# A minibinder for a Sulfurifustis variabilis membrane protein

The surface this binder covers is a patch of strands and neighboring loops, with nonpolar side chains set among polar and charged ones. It belongs to a membrane protein from Sulfurifustis variabilis, and the sequence shown may be just one domain. Every structure and outcome here is computed, and none has been tested in the lab.

Target sequence: MRAAFLAVLAALAAGGCAHTTTPDASALPETERRLAAAREEAAAREARELLALERELTPLERAWGIKLLGIRLTAGGYALDFRYKVLDPRKAAPLVQRRFSPVPYVIVERTGAKLGVPFTEKAGSLRSSVTTAEQIRRGRNYTALFANPGKHARAGDRVTVAFGGFRAERLIVQ

Starting binder: MEDELKELEKEFKPAFKEYIRDFYRNNNGPYDDDDGDDDDDPDDPEEEEEFEKYEEEVFIEFFEQIKKYIKEYLKENQ

Computed backbone of the complex, before any changes:
């Protein structure tokens, strides 16, 4: 298995394909053509699904290039799990790039409590982040975890989630 | 108190592991994964063992912070 994989790569390099710029699909082995076609079909299906999501965006979601997936209690009510899908990485960069994103927080409207993201030495802040904008993936879900140690937020409560200039108000805790 | 925290740990840990698995992918996954197939578990047992150790270490640190907050909250509201 390992040797066959390496031999295929070596044969392609040794074949002197420097005179061909880009092999077309008919030049690939049959197995590789089927895999390429399958990838192309999967990409097309994903693109249609993302376009469908973009039709339903609120003004906030459209401005920031995301689809909100909600915020819910976890860990016996001692944490909130906030998730969102990136649809436009350029617009979403302030939420995901660590350099641009100030410390996010949750405000619980009923109590006024301000909930933060836990920090660990092993993983840092427990929220999705990337170093460069090229690492932000369209269609990927991103997360932030908020500590809820006093159980200030409860199911059905209204909260605001803030990431710097981004503010998602009146979210209902699931 | 200690019995209640042990019960919370049992409830907390599975949900936390699901979260940290998604978190790890977003922070450490390949940026150009065009397959999209089988992202959850690497076939390499050593990589899976390293990931489980990572999960456990992060869980321990976070859960200690939660326990600290709970203990302080109860003292202030006694």
């Amino acid at each position: 298995m390992r040797a066959a994989f390496l031999a295929v790569l070596a044969a392609l390099a040794a074949g002197g394909c420097a005179h061909t710029t880009t092999p077309d699909a008919s030049a690939l082995p049959e197995t590789e053509r089927r895999l390429a076609a399958a990838r192309e079909e999967a990409a097309a299906r994903e693109a249609r699904e993302l376009l469908a999501l973009e039709r339903e965006l609120t003004p906030l979601e459209r401005a920031w290039g995301i689809k909100l997936l909600g915020i819910r209690l976890t860990a016996g009510g001692y944490a909130l799990d906030f998730r969102y899908k990136v649809l436009d990485p350029r617009k979403a960069a302030p939420l995901v790039q660590r350099r641009f994103s100030p410390v996010p927080y949750v405000i619980v409207e009923r109590t006024g409590a301000k909930l933060g993201v836990p920090f660990t030495e092993k993983a840092g802040s427990l929220r999705s982040s990337v170093t460069t904008a090229e690492q932000i993936r369209r269609g990927r879900n991103y997360t932030a975890l908020f500590a809820n140690p006093g159980k200030h937020a409860r199911a059905g409560d209204r909260v605001t989630v803030a990431f710097g200039g981004f503010r998602a108000e009146r979210l209902i805790v699931q | 108190m200690e019995d209640e925290l042990k019960e919370l740990e049992k409830e907390f840990k599975p949900a936390f592991k699901e979260y940290i698995r998604d978190f790890y992918r977003n922070n450490n996954g390949p940026y150009d994964d065009d397959d999209g197939d089988d992202d959850d578990d690497p076939d390499d047992p050593e990589e899976e063992e390293e990931f489980e150790k990572y999960e456990e270490e992060v869980f321990i640190e976070f859960f200690e912070q939660i326990k600290k907050y709970i203990k302080e909250y109860l003292k202030e509201n006694q």

The 78-residue binder meets the target through two helices and the loop between them. Each mutant is made from the best design so far, called the current lead, and compared with it. All replacements are in the binder.

1. Q: Glu61, in the binder's second helix, rests against target Thr120 and Glu121 and hydrogen bonds to the backbone of Glu121 and Lys122. What does p.Glu61Arg do? A: The modelled interface deteriorates, and the binder has no reliable placement. Arginine probably cannot stand in for a carboxylate that accepts backbone hydrogen bonds.

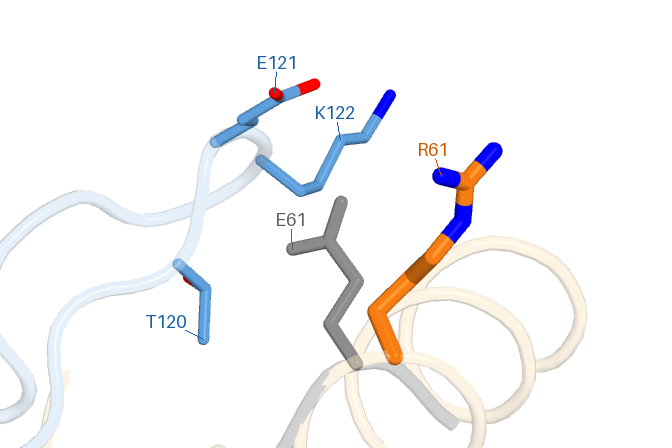
The p.Glu61Arg replacement beside target Thr120, Glu121 and Lys122, with the old side chain gray, the new one orange and target residues blue. Only one of the repeated predictions is pictured each time, with dashes for its possible hydrogen bonds; the text goes by what most predictions agree on, which may be fewer bonds.

2. Q: Binder Glu61 holds that same loop, while Ile66 lies against target Tyr78. How does p.Glu61Leu + p.Ile66Lys fare? A: It is predicted to bind worse, with an uncertain pose. Leucine's side chain cannot hydrogen bond, and lysine brings charge to a nonpolar contact, so either could be responsible.

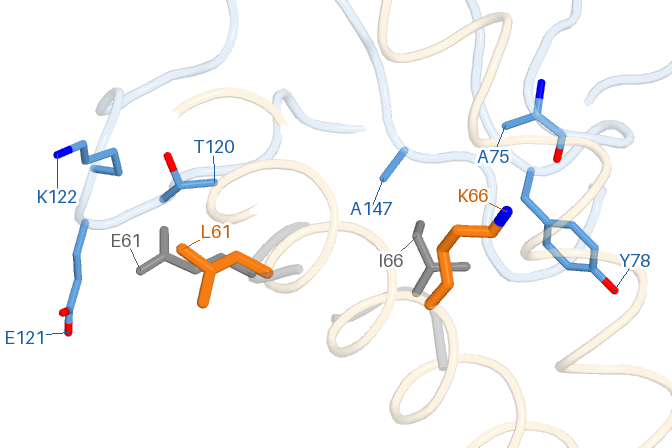
The p.Glu61Leu + p.Ile66Lys replacements near target Tyr78, Thr120, Glu121 and Lys122.

3. Q: Asn27, in the binder's first helix, hydrogen bonds to the backbone of target Ser129, and loop residue Tyr31 grazes target Gln135 and Arg137. What follows from p.Asn27Pro + p.Tyr31Ile? A: Predicted affinity is lower, and no trustworthy pose emerges. Proline removes the side-chain amide and may distort the helix, though isoleucine could share the blame.

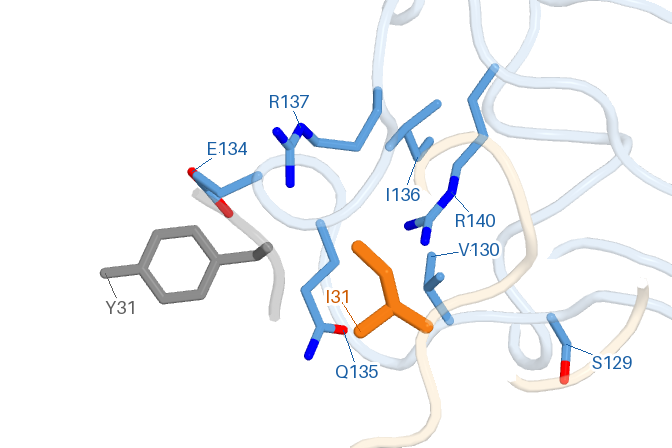
The p.Tyr31Ile replacement near target Gln135 and Arg137.

4. Q: Binder Phe23 touches target Ala123, Leu126 and Arg127, and Tyr69 touches target Pro149. What about p.Phe23His + p.Tyr69Phe? A: The modelled interface improves, making this the current lead. His23 keeps Leu126 and Arg127, while Phe69 reaches Tyr78 and Ala147 as well as Pro149. Dropping the hydroxyl may suit that largely nonpolar patch, but neither replacement is tested alone.

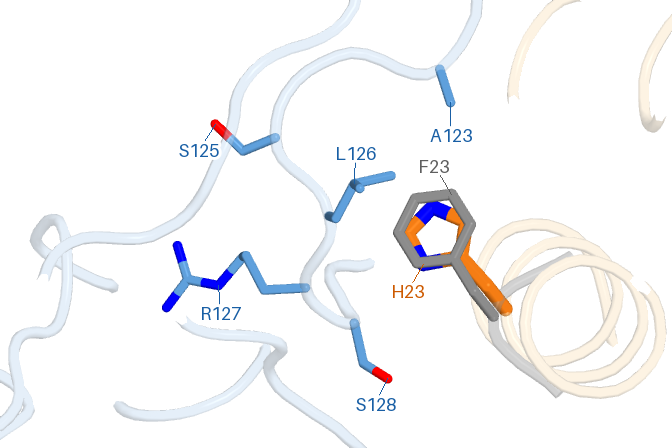
The p.Phe23His replacement beside target Ala123, Leu126 and Arg127.

5. Q: Binder Tyr19 hydrogen bonds to target Thr143 and the Leu126 backbone and leans on Thr143 and Leu145. Phe69 covers target Tyr78, Ala147 and Pro149. What happens with p.Tyr19Pro + p.Phe69Leu? A: The pair is predicted to destabilize the complex severely, leaving the pose unresolved. Two aromatic rings vanish and a proline enters a helix, any of which might contribute.

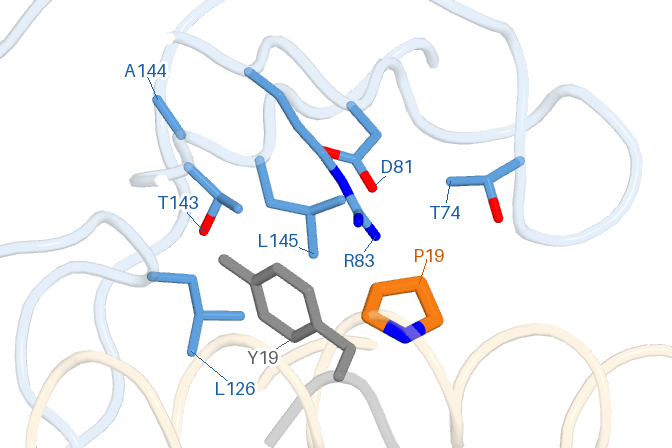
The p.Tyr19Pro replacement near target Leu126, Thr143 and Leu145.

6. Q: Binder Gln65 hydrogen bonds to the backbone of target Phe119. How does p.Gln65Tyr compare? A: This mutant is predicted to bind more weakly and cannot be placed with confidence. A rigid ring probably cannot put its hydroxyl where the flexible glutamine puts its amide.

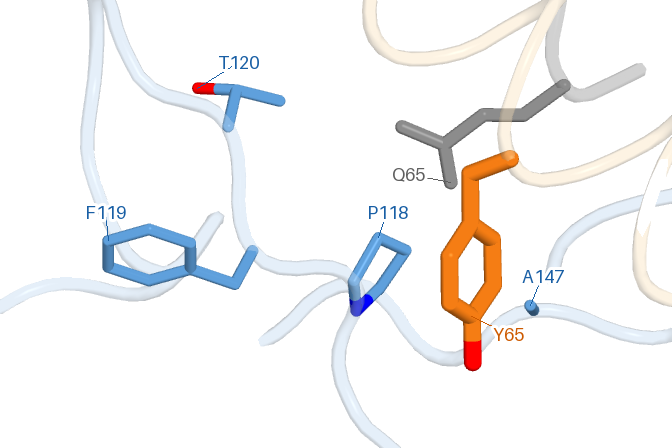
The p.Gln65Tyr replacement near target Pro118, Phe119 and Thr120.

7. Q: Binder Arg25 only brushes target Arg140. What is the effect of p.Arg25Gln? A: Predicted affinity is much lower, with no dependable pose. The contacts do not explain this, since removing a positive charge near another would seem harmless.

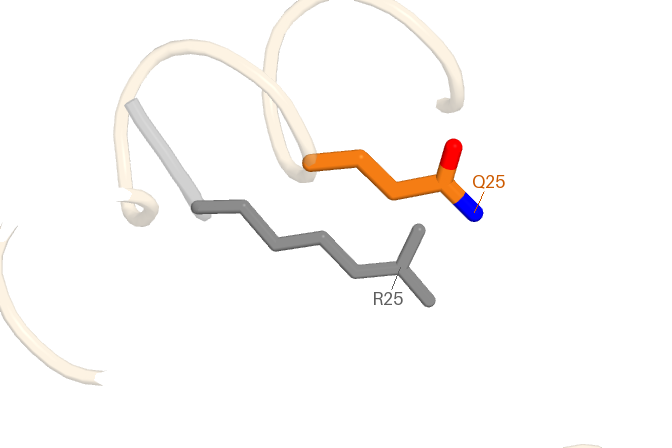
The p.Arg25Gln replacement, with no target residue close enough to draw.

8. Q: Binder Glu61 touches target Thr120 and Glu121, bonding to the latter's backbone, and Ile70 meets target Tyr78. Where does p.Glu61Ser + p.Ile70Met lead? A: The modelled interface deteriorates sharply, and the binder's position is uncertain. Serine may be too short to reach the loop, though methionine's part is unknown. Every mutant that gives up Glu61 ranks lower.

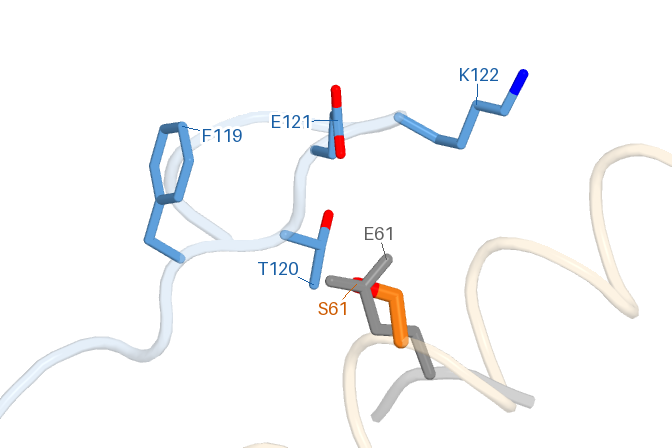
The p.Glu61Ser replacement beside target Thr120, Glu121 and Lys122.

9. Q: Binder Asn27 sits against target Ser129 and hydrogen bonds to its backbone. What does p.Asn27Lys bring? A: It is predicted to bind far worse, without a credible pose. Lysine, like proline earlier, lacks the short side-chain amide that seems to fit here.

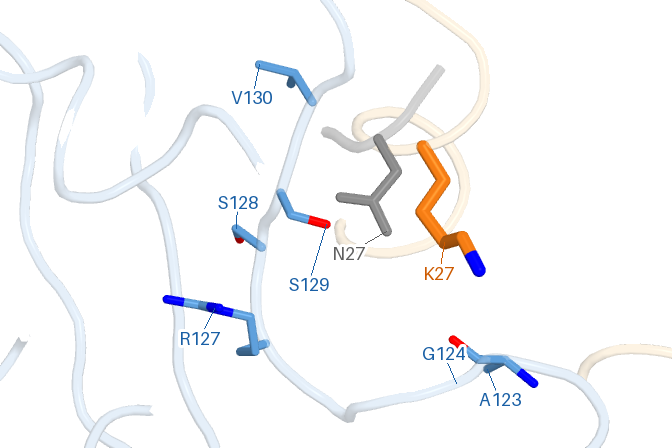
The p.Asn27Lys replacement near target Arg127, Ser128 and Ser129.

10. Q: Binder Tyr73 lies against target Gly150. How does p.Tyr73Phe turn out? A: Predicted affinity is far lower, and the pose becomes unreliable. Only a hydroxyl is lost, and it has no apparent hydrogen bond to the target, so the cause is unclear.

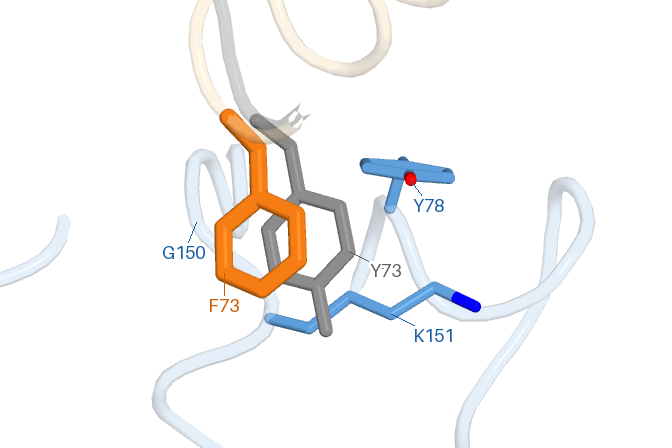
The p.Tyr73Phe replacement near target Tyr78, Gly150 and Lys151.

11. Q: Binder Phe69 spans target Tyr78, Ala147 and Pro149. What comes of p.Phe69Val? A: The replacement is predicted to destabilize the complex greatly, with no firm placement. Valine is probably too small to bridge this patch. Both tyrosine and phenylalanine support a pose here, while neither mutant with an aliphatic residue does.

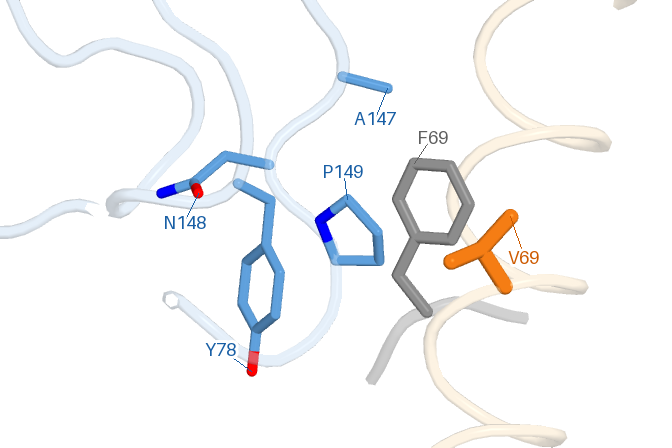
The p.Phe69Val replacement beside target Tyr78, Ala147 and Pro149.

12. Q: Binder Phe12 rests on target Thr74 and Ala75. What does p.Phe12Met change? A: The mutant is predicted to bind more tightly and becomes the current lead. Met12 keeps Ala75 and trades Thr74 for Tyr78. Binder Leu8, Glu11 and Phe16 pick up contacts too, although some others are lost. A flexible nonpolar chain may let the first helix settle more comfortably.

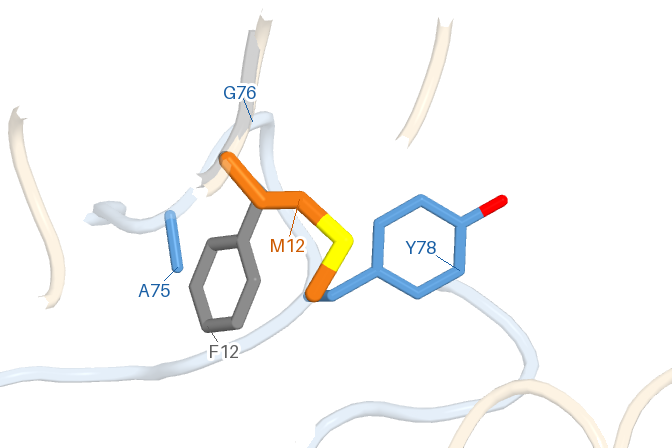
The p.Phe12Met replacement beside target Ala75, Gly76 and Tyr78.

13. Q: Binder His23 touches target Leu126 and Arg127 and now hydrogen bonds to the Arg127 backbone, while Val58 meets target Lys122 and Ala123. How does p.His23Leu + p.Val58His do? A: It is predicted to bind much more weakly, and its pose is in doubt. Position 23 may need a flat ring, which histidine and phenylalanine share, or the larger His58 may crowd the loop.

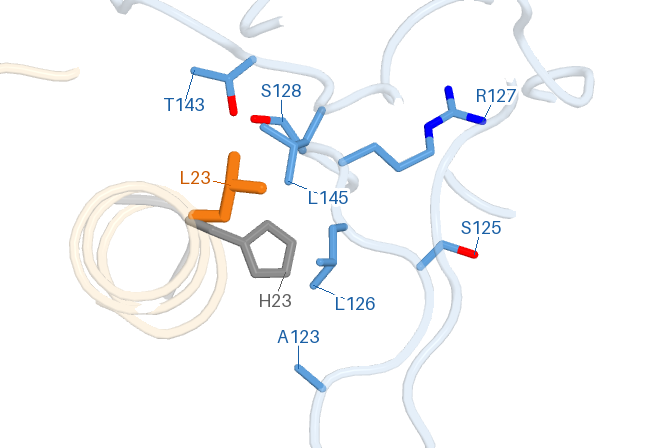
The p.His23Leu replacement near target Leu126 and Arg127.

14. Q: Binder Asp22 forms a salt bridge with target Arg83. What is the result of p.Asp22Asn? A: The modelled interface deteriorates badly, and no convincing pose remains. Asparagine has nearly the same shape but is neutral, which points to the lost charge.

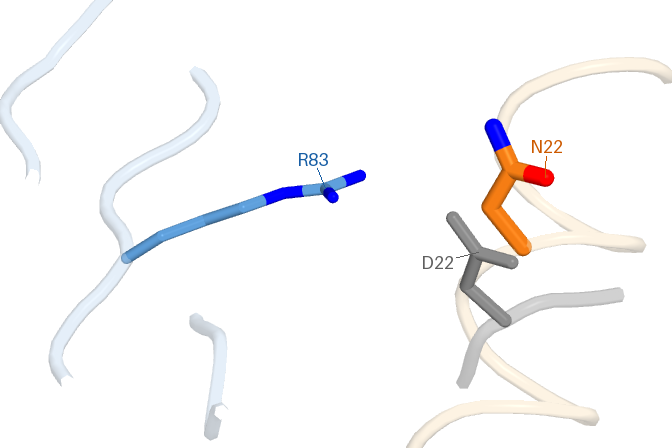
The p.Asp22Asn replacement beside target Arg83.

15. Q: Binder Phe62 presses against target Pro118. What happens with p.Phe62Asn? A: Predicted affinity is much lower, and the binder is not reliably positioned. A small polar amide is probably a poor substitute for a broad ring in these nonpolar surroundings.

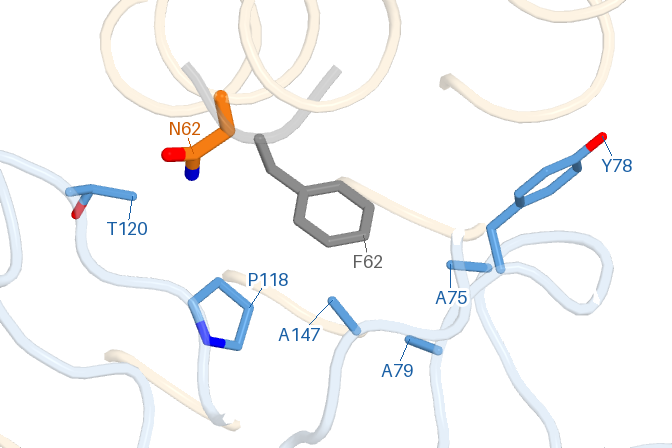
The p.Phe62Asn replacement near target Ala75, Tyr78 and Pro118.

16. Q: Binder Ile70 is now only just in contact with target Tyr78. What does p.Ile70Val do? A: It is predicted to bind far better and takes over as the current lead. Val70 sits against Tyr78, binder Phe62 gains target Ala75 and Leu126, and binder Asn26 regains target Tyr142. Binder Leu8 and Met12 let go of Tyr78, and Glu11 leaves target Gly76. The shorter side chain may allow the second helix to seat more snugly.

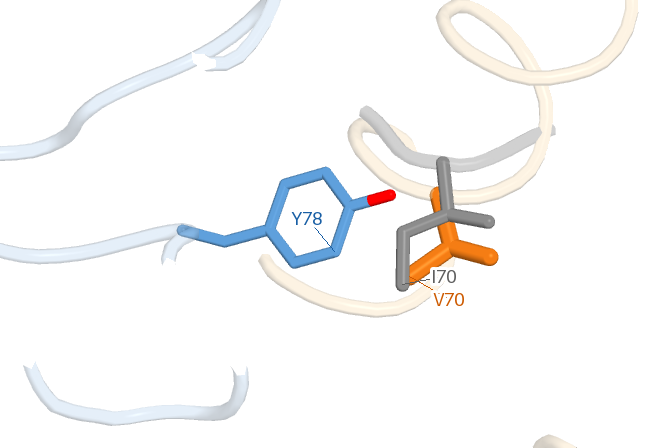
The p.Ile70Val replacement beside target Tyr78.

17. Q: Binder Asn26 hydrogen bonds to target Ser128 and the Asn141 backbone and touches Arg140 and Tyr142. How does p.Asn26Leu fare? A: The mutant is predicted to bind far more weakly, and the binder shifts. Leu26 merely touches Asn141, binder Asn27 loses its bond to target Ser129, and binder Phe62 leaves target Ala75 and Leu126. Despite new contacts along the first helix, the amide's hydrogen bonds seem necessary to hold the alignment.

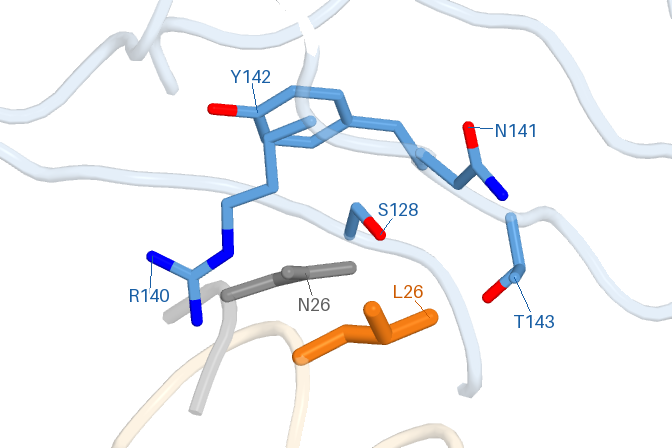
The p.Asn26Leu replacement near target Ser128, Arg140, Asn141 and Tyr142.

The best design overall is mutant 16, carrying p.Phe12Met + p.Phe23His + p.Tyr69Phe + p.Ile70Val. It has a confidently modelled interface and is predicted to bind far better than the starting binder.

Final binder: MEDELKELEKEMKPAFKEYIRDHYRNNNGPYDDDDGDDDDDPDDPEEEEEFEKYEEEVFIEFFEQIKKFVKEYLKENQ

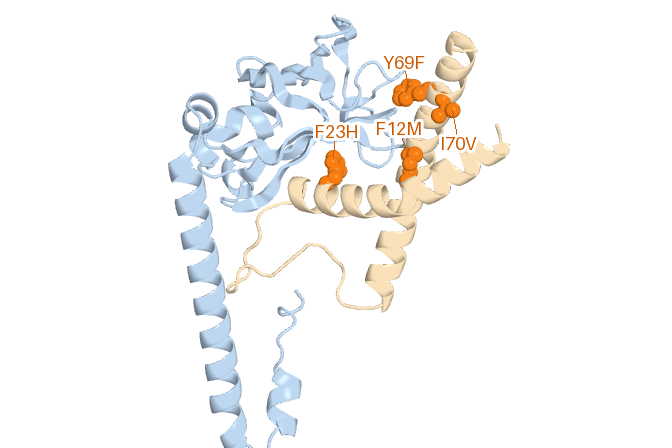
The whole final complex, with the target pale blue, the binder pale orange and side chains that differ from the start as orange spheres.

So what does this target want? The predictions favor nonpolar side chains of the right size around target Ala75, Tyr78, Pro118 and Pro149: flexible Met12, aromatic Phe62 and Phe69, and compact Val70 on the binder. They also favor polar groups that reach the target's exposed backbone, as binder Asn26, Asn27, Glu61 and Gln65 do. Binder Tyr19 and His23 supply rings beside target Leu126, though both are changed only in paired replacements.

The predictions also favor keeping binder Asp22, although its salt bridge is absent from the final model, along with Arg25 and Tyr73, for reasons the contacts leave open. They argue against stripping away the backbone hydrogen bonds, shrinking the rings at binder positions 62 and 69 and, less certainly, putting proline in the first helix.